# Substitutions in an antibody Fv designed against a rhodanese-like domain

The target is a rhodanese-like domain-containing protein from *Cylindrospermopsis*.

Target sequence: MSNLTAEASELIARLRWGQPALTIVDLRDRPTYNHHRITGAISIPLGNLAERAKSSIHQDRQIYVYGENDMHATQGANILESAGFRNVGIISGGLPAWKTFGGPTEGFKP

Starting Fv, with heavy (HC) and light (LC) chains each numbered sequentially: VH: QVQLVQSGAEVKKPGASVKVSCKAFGYTFTSNIMHWVRQAPGQGLEWVGWIDPNSGGTRYAQKFQGRVTMTRDTSISTAYMELSRLRSDDTAVYYCAREPYGNFGRLDSWGQGTMVTVSS VL: DIQMTQSPSSVSASVGDRVTIACQASQYINGNLNWYQQRPGKAPQLLIYAASNLHSGVPSRFSGSGSGTDFTLTINSLQPEDFATYYCQQIYDPPGTFGGGTKLEIK

All structures and binding effects described here are computed predictions, not measurements.

## The CDR3 loops and neighboring positions

From what the model says, HC Phe104Arg likely diminishes binding severely relative to the starting design, the initial baseline. The CDR-H3 phenylalanine rests against target Ala13, Arg14, Trp17 and Gln19, whereas the arginine candidate cannot be placed reliably. A positive charge plausibly suits neither the nonpolar surfaces here nor the adjacent target Arg14.

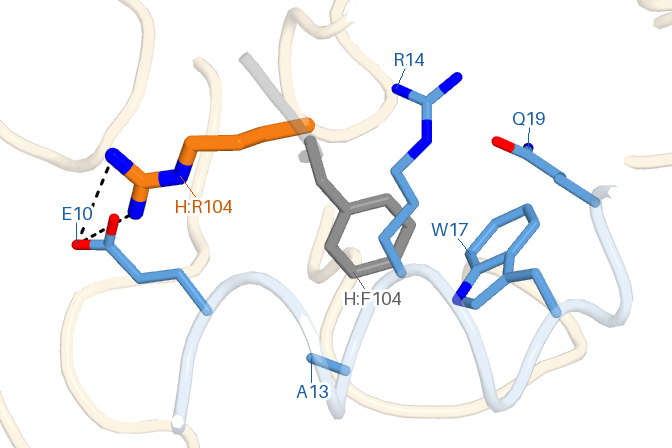
HC Phe104Arg, with the old side chain gray, the new one orange, and target Glu10, Ala13, Arg14, Trp17 and Gln19 blue. Only one of the repeated predictions is pictured each time, with dashes for its possible hydrogen bonds; only those that persist from model to model count as bonds in the text.

The LC Asp93Met candidate is predicted to bind about as well as the baseline, which is retained. In CDR-L3, a salt bridge to target Arg16 gives way to glancing contact with Arg16 and Trp17, suggesting that this charge pair is dispensable.

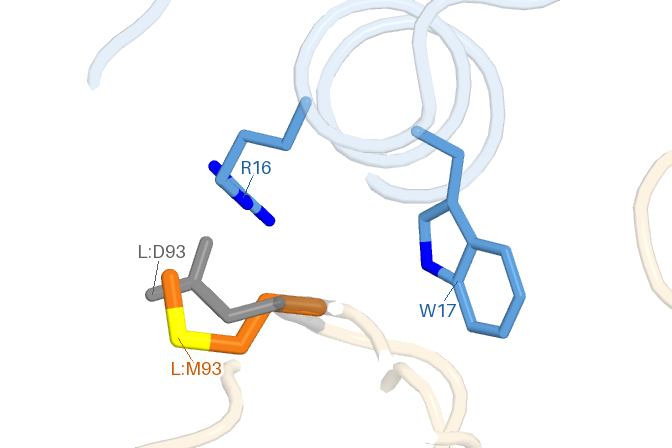
LC Asp93Met beside target Arg16 and Trp17.

When HC Ile33Tyr, HC Gly102Ser and LC Asn53Asp are applied, binding is expected to weaken. The serine lacks glycine's backbone hydrogen bond to target Tyr64, the tyrosine keeps target Gln19 but loses Pro20, and the aspartate finds no lasting partner. Despite new contacts elsewhere, the salt bridge between HC Arg106 and target Glu10 also disappears. No single substitution can be blamed.

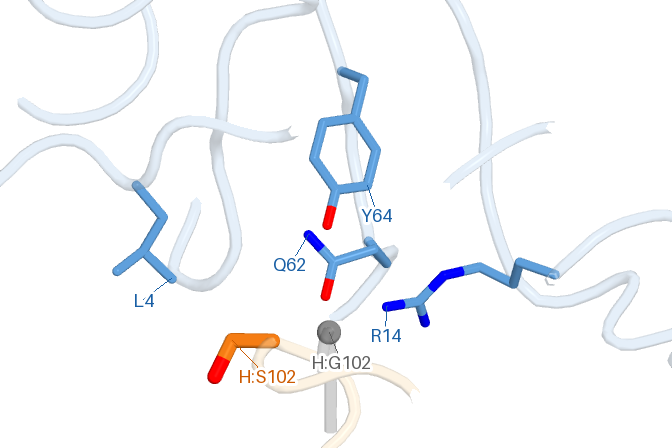
HC Gly102Ser among target Leu4, Arg14, Gln62 and Tyr64.

HC Ile33Thr, when modelled in the baseline, seems inconsequential for binding and is not kept. The CDR-H1 isoleucine lies against target Gln19 and Pro20, while the smaller threonine only grazes Gln19, so this packing probably contributes little.

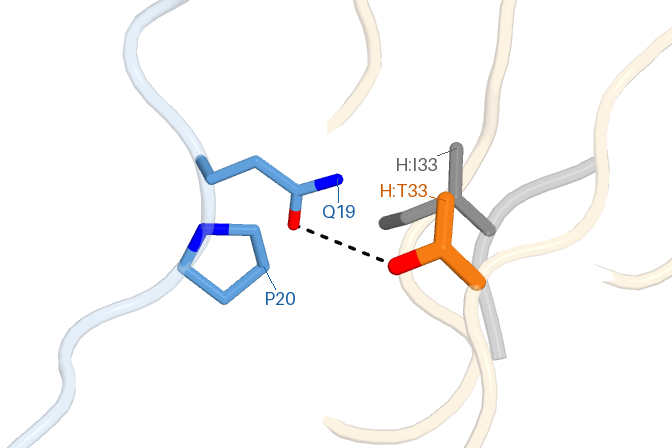
HC Ile33Thr beside target Gln19 and Pro20.

Against the baseline, HC Tyr101Ile, HC Gly102Met and LC Ile91Tyr together give stronger predicted binding. Methionine supplies a flexible, nonpolar side chain where glycine has none, reaching target Leu4, Gln62, Tyr64, Asn87 and Val88. HC Ile101 keeps the packing against target Gln62 and Asn87, and LC Tyr91 adds a hydrogen bond to target Glu10. These gains may outweigh lost hydrogen bonds, including those to target Gln62 and Tyr64, although the credit cannot be apportioned. All three substitutions enter the baseline.

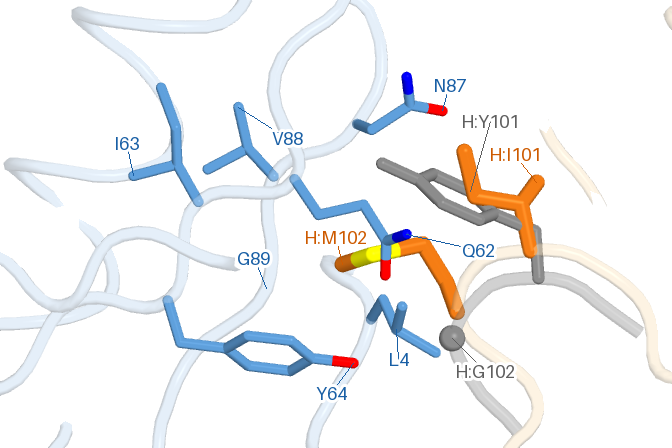
HC Gly102Met and HC Tyr101Ile near target Leu4, Gln62, Tyr64, Asn87 and Val88.

## CDR-H3 along the target's N-terminal region

Between the baseline and a candidate carrying HC Phe104Val and LC Tyr92Asp, the better predicted binder is the baseline. Valine touches target Glu10 and Arg14 but no longer reaches Ala13 or Trp17. The aspartate's new salt bridge to target Arg16 apparently does not compensate for removing the aromatic rings.

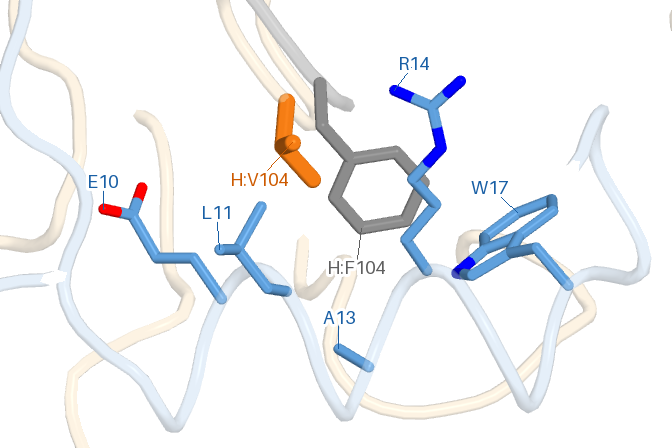
HC Phe104Val with target Glu10, Leu11, Ala13, Arg14 and Trp17.

According to the model, HC Ser55Thr with HC Phe104Met likely diminishes binding greatly. Neither residue at HC 55, in CDR-H2, engages the target consistently, so methionine is the likelier cause. It lies against target Glu10, Leu11 and Arg14 and, like valine, gives up Ala13 and Trp17.

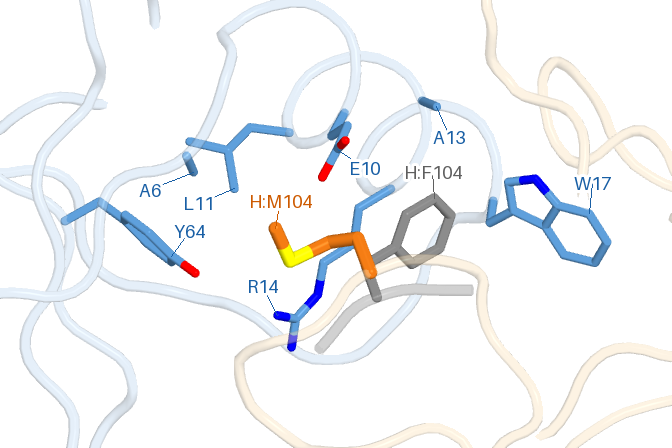
HC Phe104Met near target Glu10, Leu11, Ala13, Arg14 and Trp17.

The candidate pairing HC Phe104Met with LC Gly96Pro is computed to be a far worse binder than the baseline. Its placement is too uncertain to assign contacts. Loss of the ring may again matter, and proline could also distort CDR-L3 where glycine skims target Trp17.

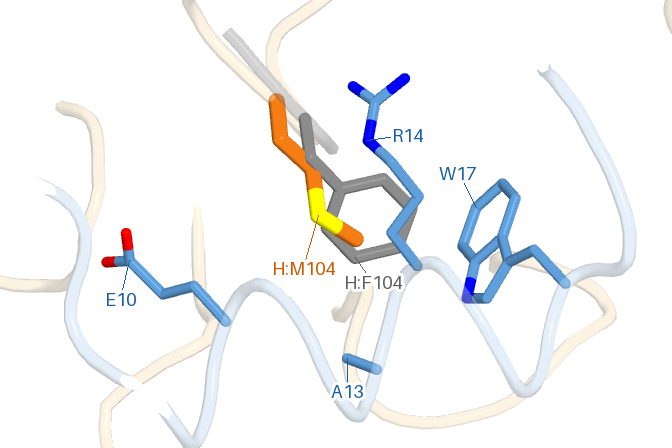
HC Phe104Met with target Glu10, Ala13, Arg14 and Trp17.

When HC Asn103Arg is applied, predicted binding strengthens, and the substitution joins the baseline. Asparagine has no stable partner, whereas the longer arginine reaches target Leu4. Its neighbors gain backbone hydrogen bonds, HC Met102 to target Tyr64 and HC Phe104 to target Glu10, although LC Tyr91 loses contact with that glutamate. The benefit may therefore come from better seating of the whole loop.

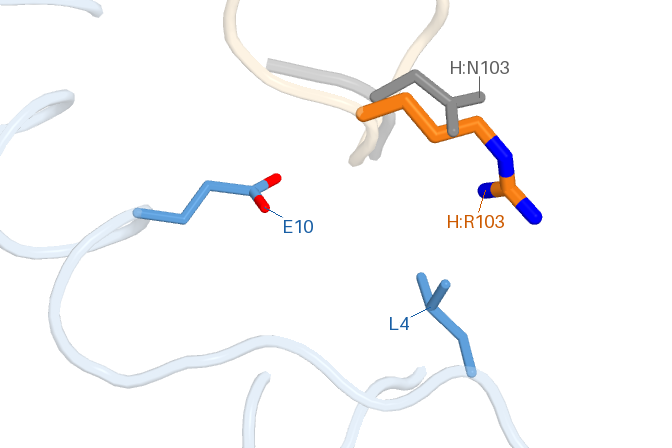
HC Asn103Arg beside target Leu4 and Glu10.

## The Tyr64 patch and the helix bearing target Trp17

In the model, HC Met102Phe with LC Tyr91Ala seems inconsequential for binding, and the baseline stands. Phenylalanine extends methionine's contacts to target Ile63 and Gly89 but lacks the backbone hydrogen bond to Tyr64. LC 91 loses its backbone hydrogen bond to target Trp17, while LC Tyr92 gains one. Gains and losses may cancel.

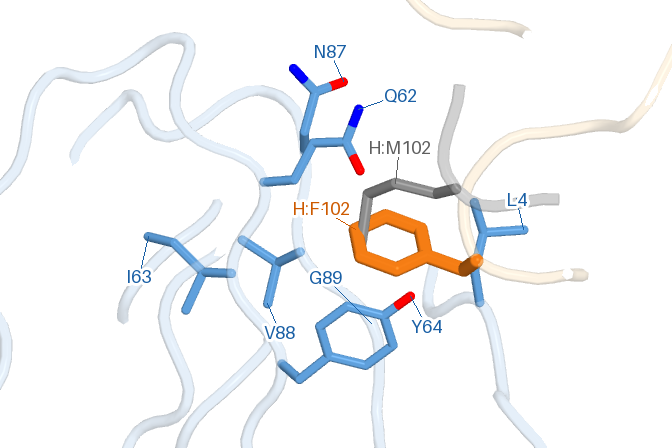
HC Met102Phe near target Leu4, Ile63, Tyr64, Val88 and Gly89.

Compared with the baseline, LC Asn30Ile gives roughly equivalent predicted binding and is not adopted. Both side chains sit against target Ser9 and Phe101, suggesting that this CDR-L1 position tolerates polar and nonpolar residues of similar size.

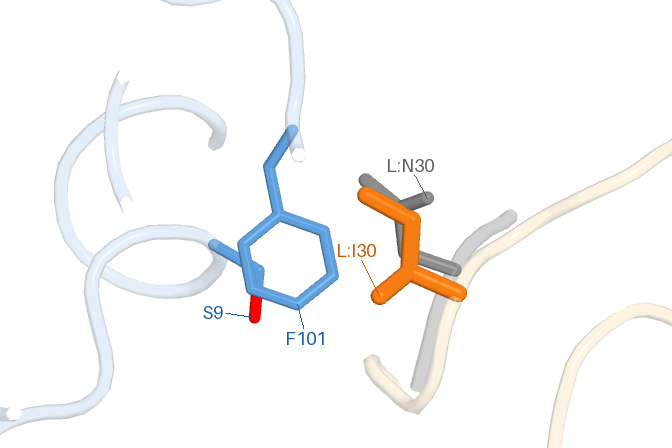
LC Asn30Ile beside target Ser9 and Phe101.

Of the baseline and the candidate with HC Glu99Ile and LC Pro94Ile, the better predicted binder is the candidate, which becomes the baseline. HC 99 gives up its hydrogen bond to target Gln19, while LC Ile94 preserves proline's contact with target Trp17. HC His35 now also meets that tryptophan, and HC Arg103 hydrogen-bonds to the backbone of target Thr5. LC Asp93 still touches target Arg16 but without a salt bridge. Fuller enclosure of the indole ring may explain the gain, though neither substitution is tested alone.

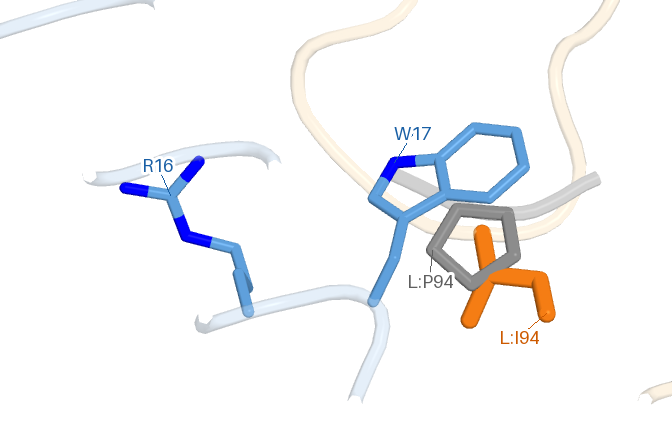
LC Pro94Ile beside target Arg16 and Trp17.

The model indicates that HC Met102Phe alone likely diminishes binding sharply. The ring covers the same target residues as methionine but loses the backbone hydrogen bond to target Tyr64. That bond also disappears in the neutral pairing with LC Tyr91Ala, so its loss does not explain the size of the drop. Tolerance of the rigid ring seems to depend on the surrounding sequence.

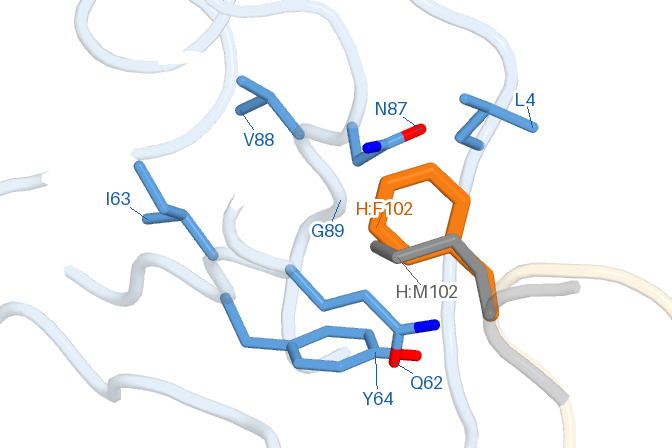
HC Met102Phe among target Leu4, Gln62, Tyr64, Asn87 and Val88.

## The light-chain rim and adjoining heavy-chain contacts

The LC Asn32Phe candidate is predicted to bind far worse than the baseline. Asparagine only brushes target Ser9, Glu10 and Ala13, and phenylalanine contacts them more fully. However, LC Asn30 loses target Ser9 and Phe101, and HC Phe104 loses its packing against target Glu10. The added bulk may displace its neighbors.

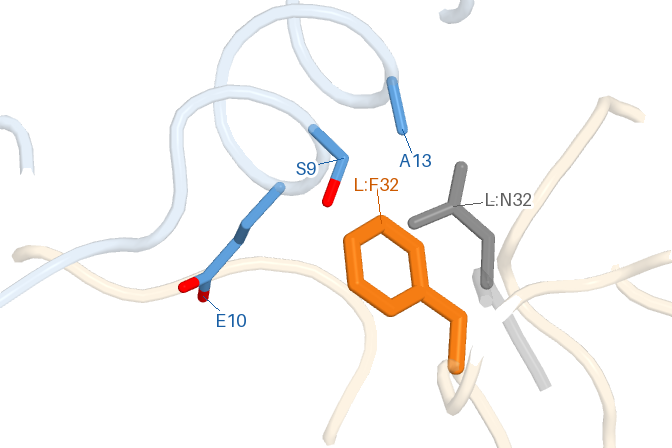
LC Asn32Phe with target Ser9, Glu10 and Ala13.

With LC Tyr92Leu applied, binding is expected to weaken substantially. Leucine still touches target Arg16, but its backbone hydrogen bond moves from Arg16 to Trp17, and LC Asp93 regains its salt bridge. A flat aromatic ring may support the arginine better than a branched side chain does, although these modest contact changes only partly explain so large a loss.

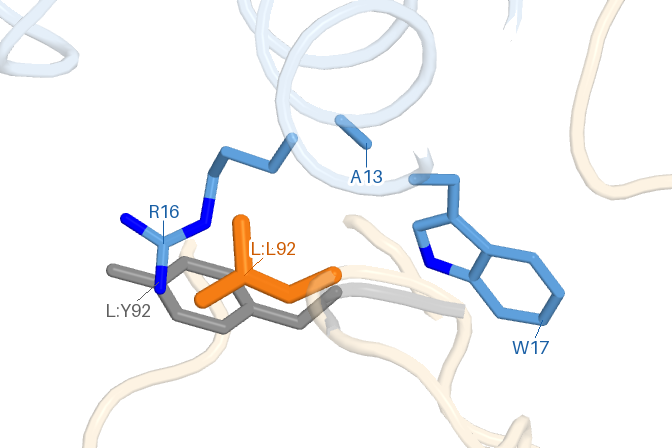
LC Tyr92Leu near target Ala13, Arg16 and Trp17.

Between the baseline and a candidate combining HC Trp50Gln, HC Phe104Met and LC Tyr92Arg, the baseline is by far the better predicted binder. No dependable arrangement emerges for the candidate. It removes aromatic rings that contact target Arg16, Trp17 and Gln19, and may place a repelling charge beside Arg16, but these effects cannot be separated.

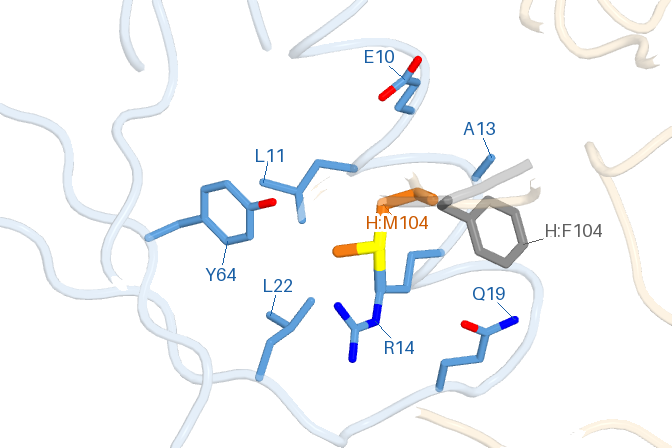
HC Phe104Met with target Glu10, Leu11, Ala13, Arg14 and Gln19.

## The interface as a whole

The best design carries HC Glu99Ile, Tyr101Ile, Gly102Met and Asn103Arg, together with LC Ile91Tyr and Pro94Ile. It is predicted to bind far better than the starting Fv, and its interface is modelled with confidence.

Final Fv: VH: QVQLVQSGAEVKKPGASVKVSCKAFGYTFTSNIMHWVRQAPGQGLEWVGWIDPNSGGTRYAQKFQGRVTMTRDTSISTAYMELSRLRSDDTAVYYCARIPIMRFGRLDSWGQGTMVTVSS VL: DIQMTQSPSSVSASVGDRVTIACQASQYINGNLNWYQQRPGKAPQLLIYAASNLHSGVPSRFSGSGSGTDFTLTINSLQPEDFATYYCQQYYDIPGTFGGGTKLEIK

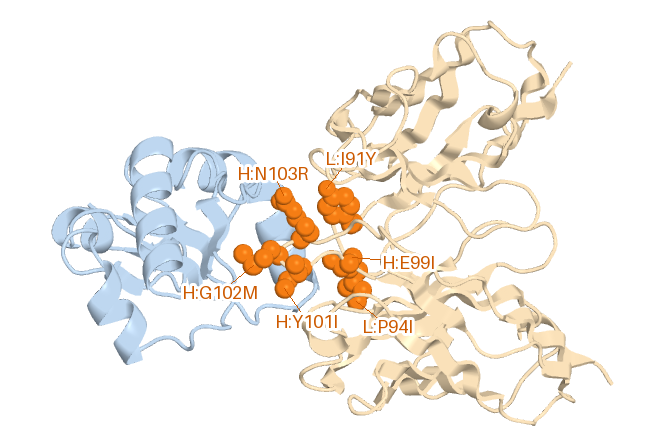
The final complex, with the target pale blue, the Fv pale orange and the substituted side chains as orange spheres.

The predictions favor aromatic and nonpolar side chains around the target helix bearing Arg16 and Trp17. HC Phe104 spans target Glu10, Ala13, Arg14 and Trp17, and LC Tyr92 lies against target Arg16. HC His35, HC Trp47, HC Trp50 and LC Ile94 further surround target Trp17. In CDR-H3, the preference is for flexible HC Met102 on the patch around target Tyr64 and long HC Arg103 reaching target Leu4 and Thr5, with HC Arg106 still paired to target Glu10.

HC 33, LC 30 and LC 93 tolerate the single substitutions tried. The predictions disfavor replacing the rings at HC 104 or LC 92 and adding a bulky ring at LC 32, while phenylalanine at HC 102 is at best part of a neutral combination. An extra salt bridge or broader local packing is not expected to help if it costs the aromatic contacts along the helix.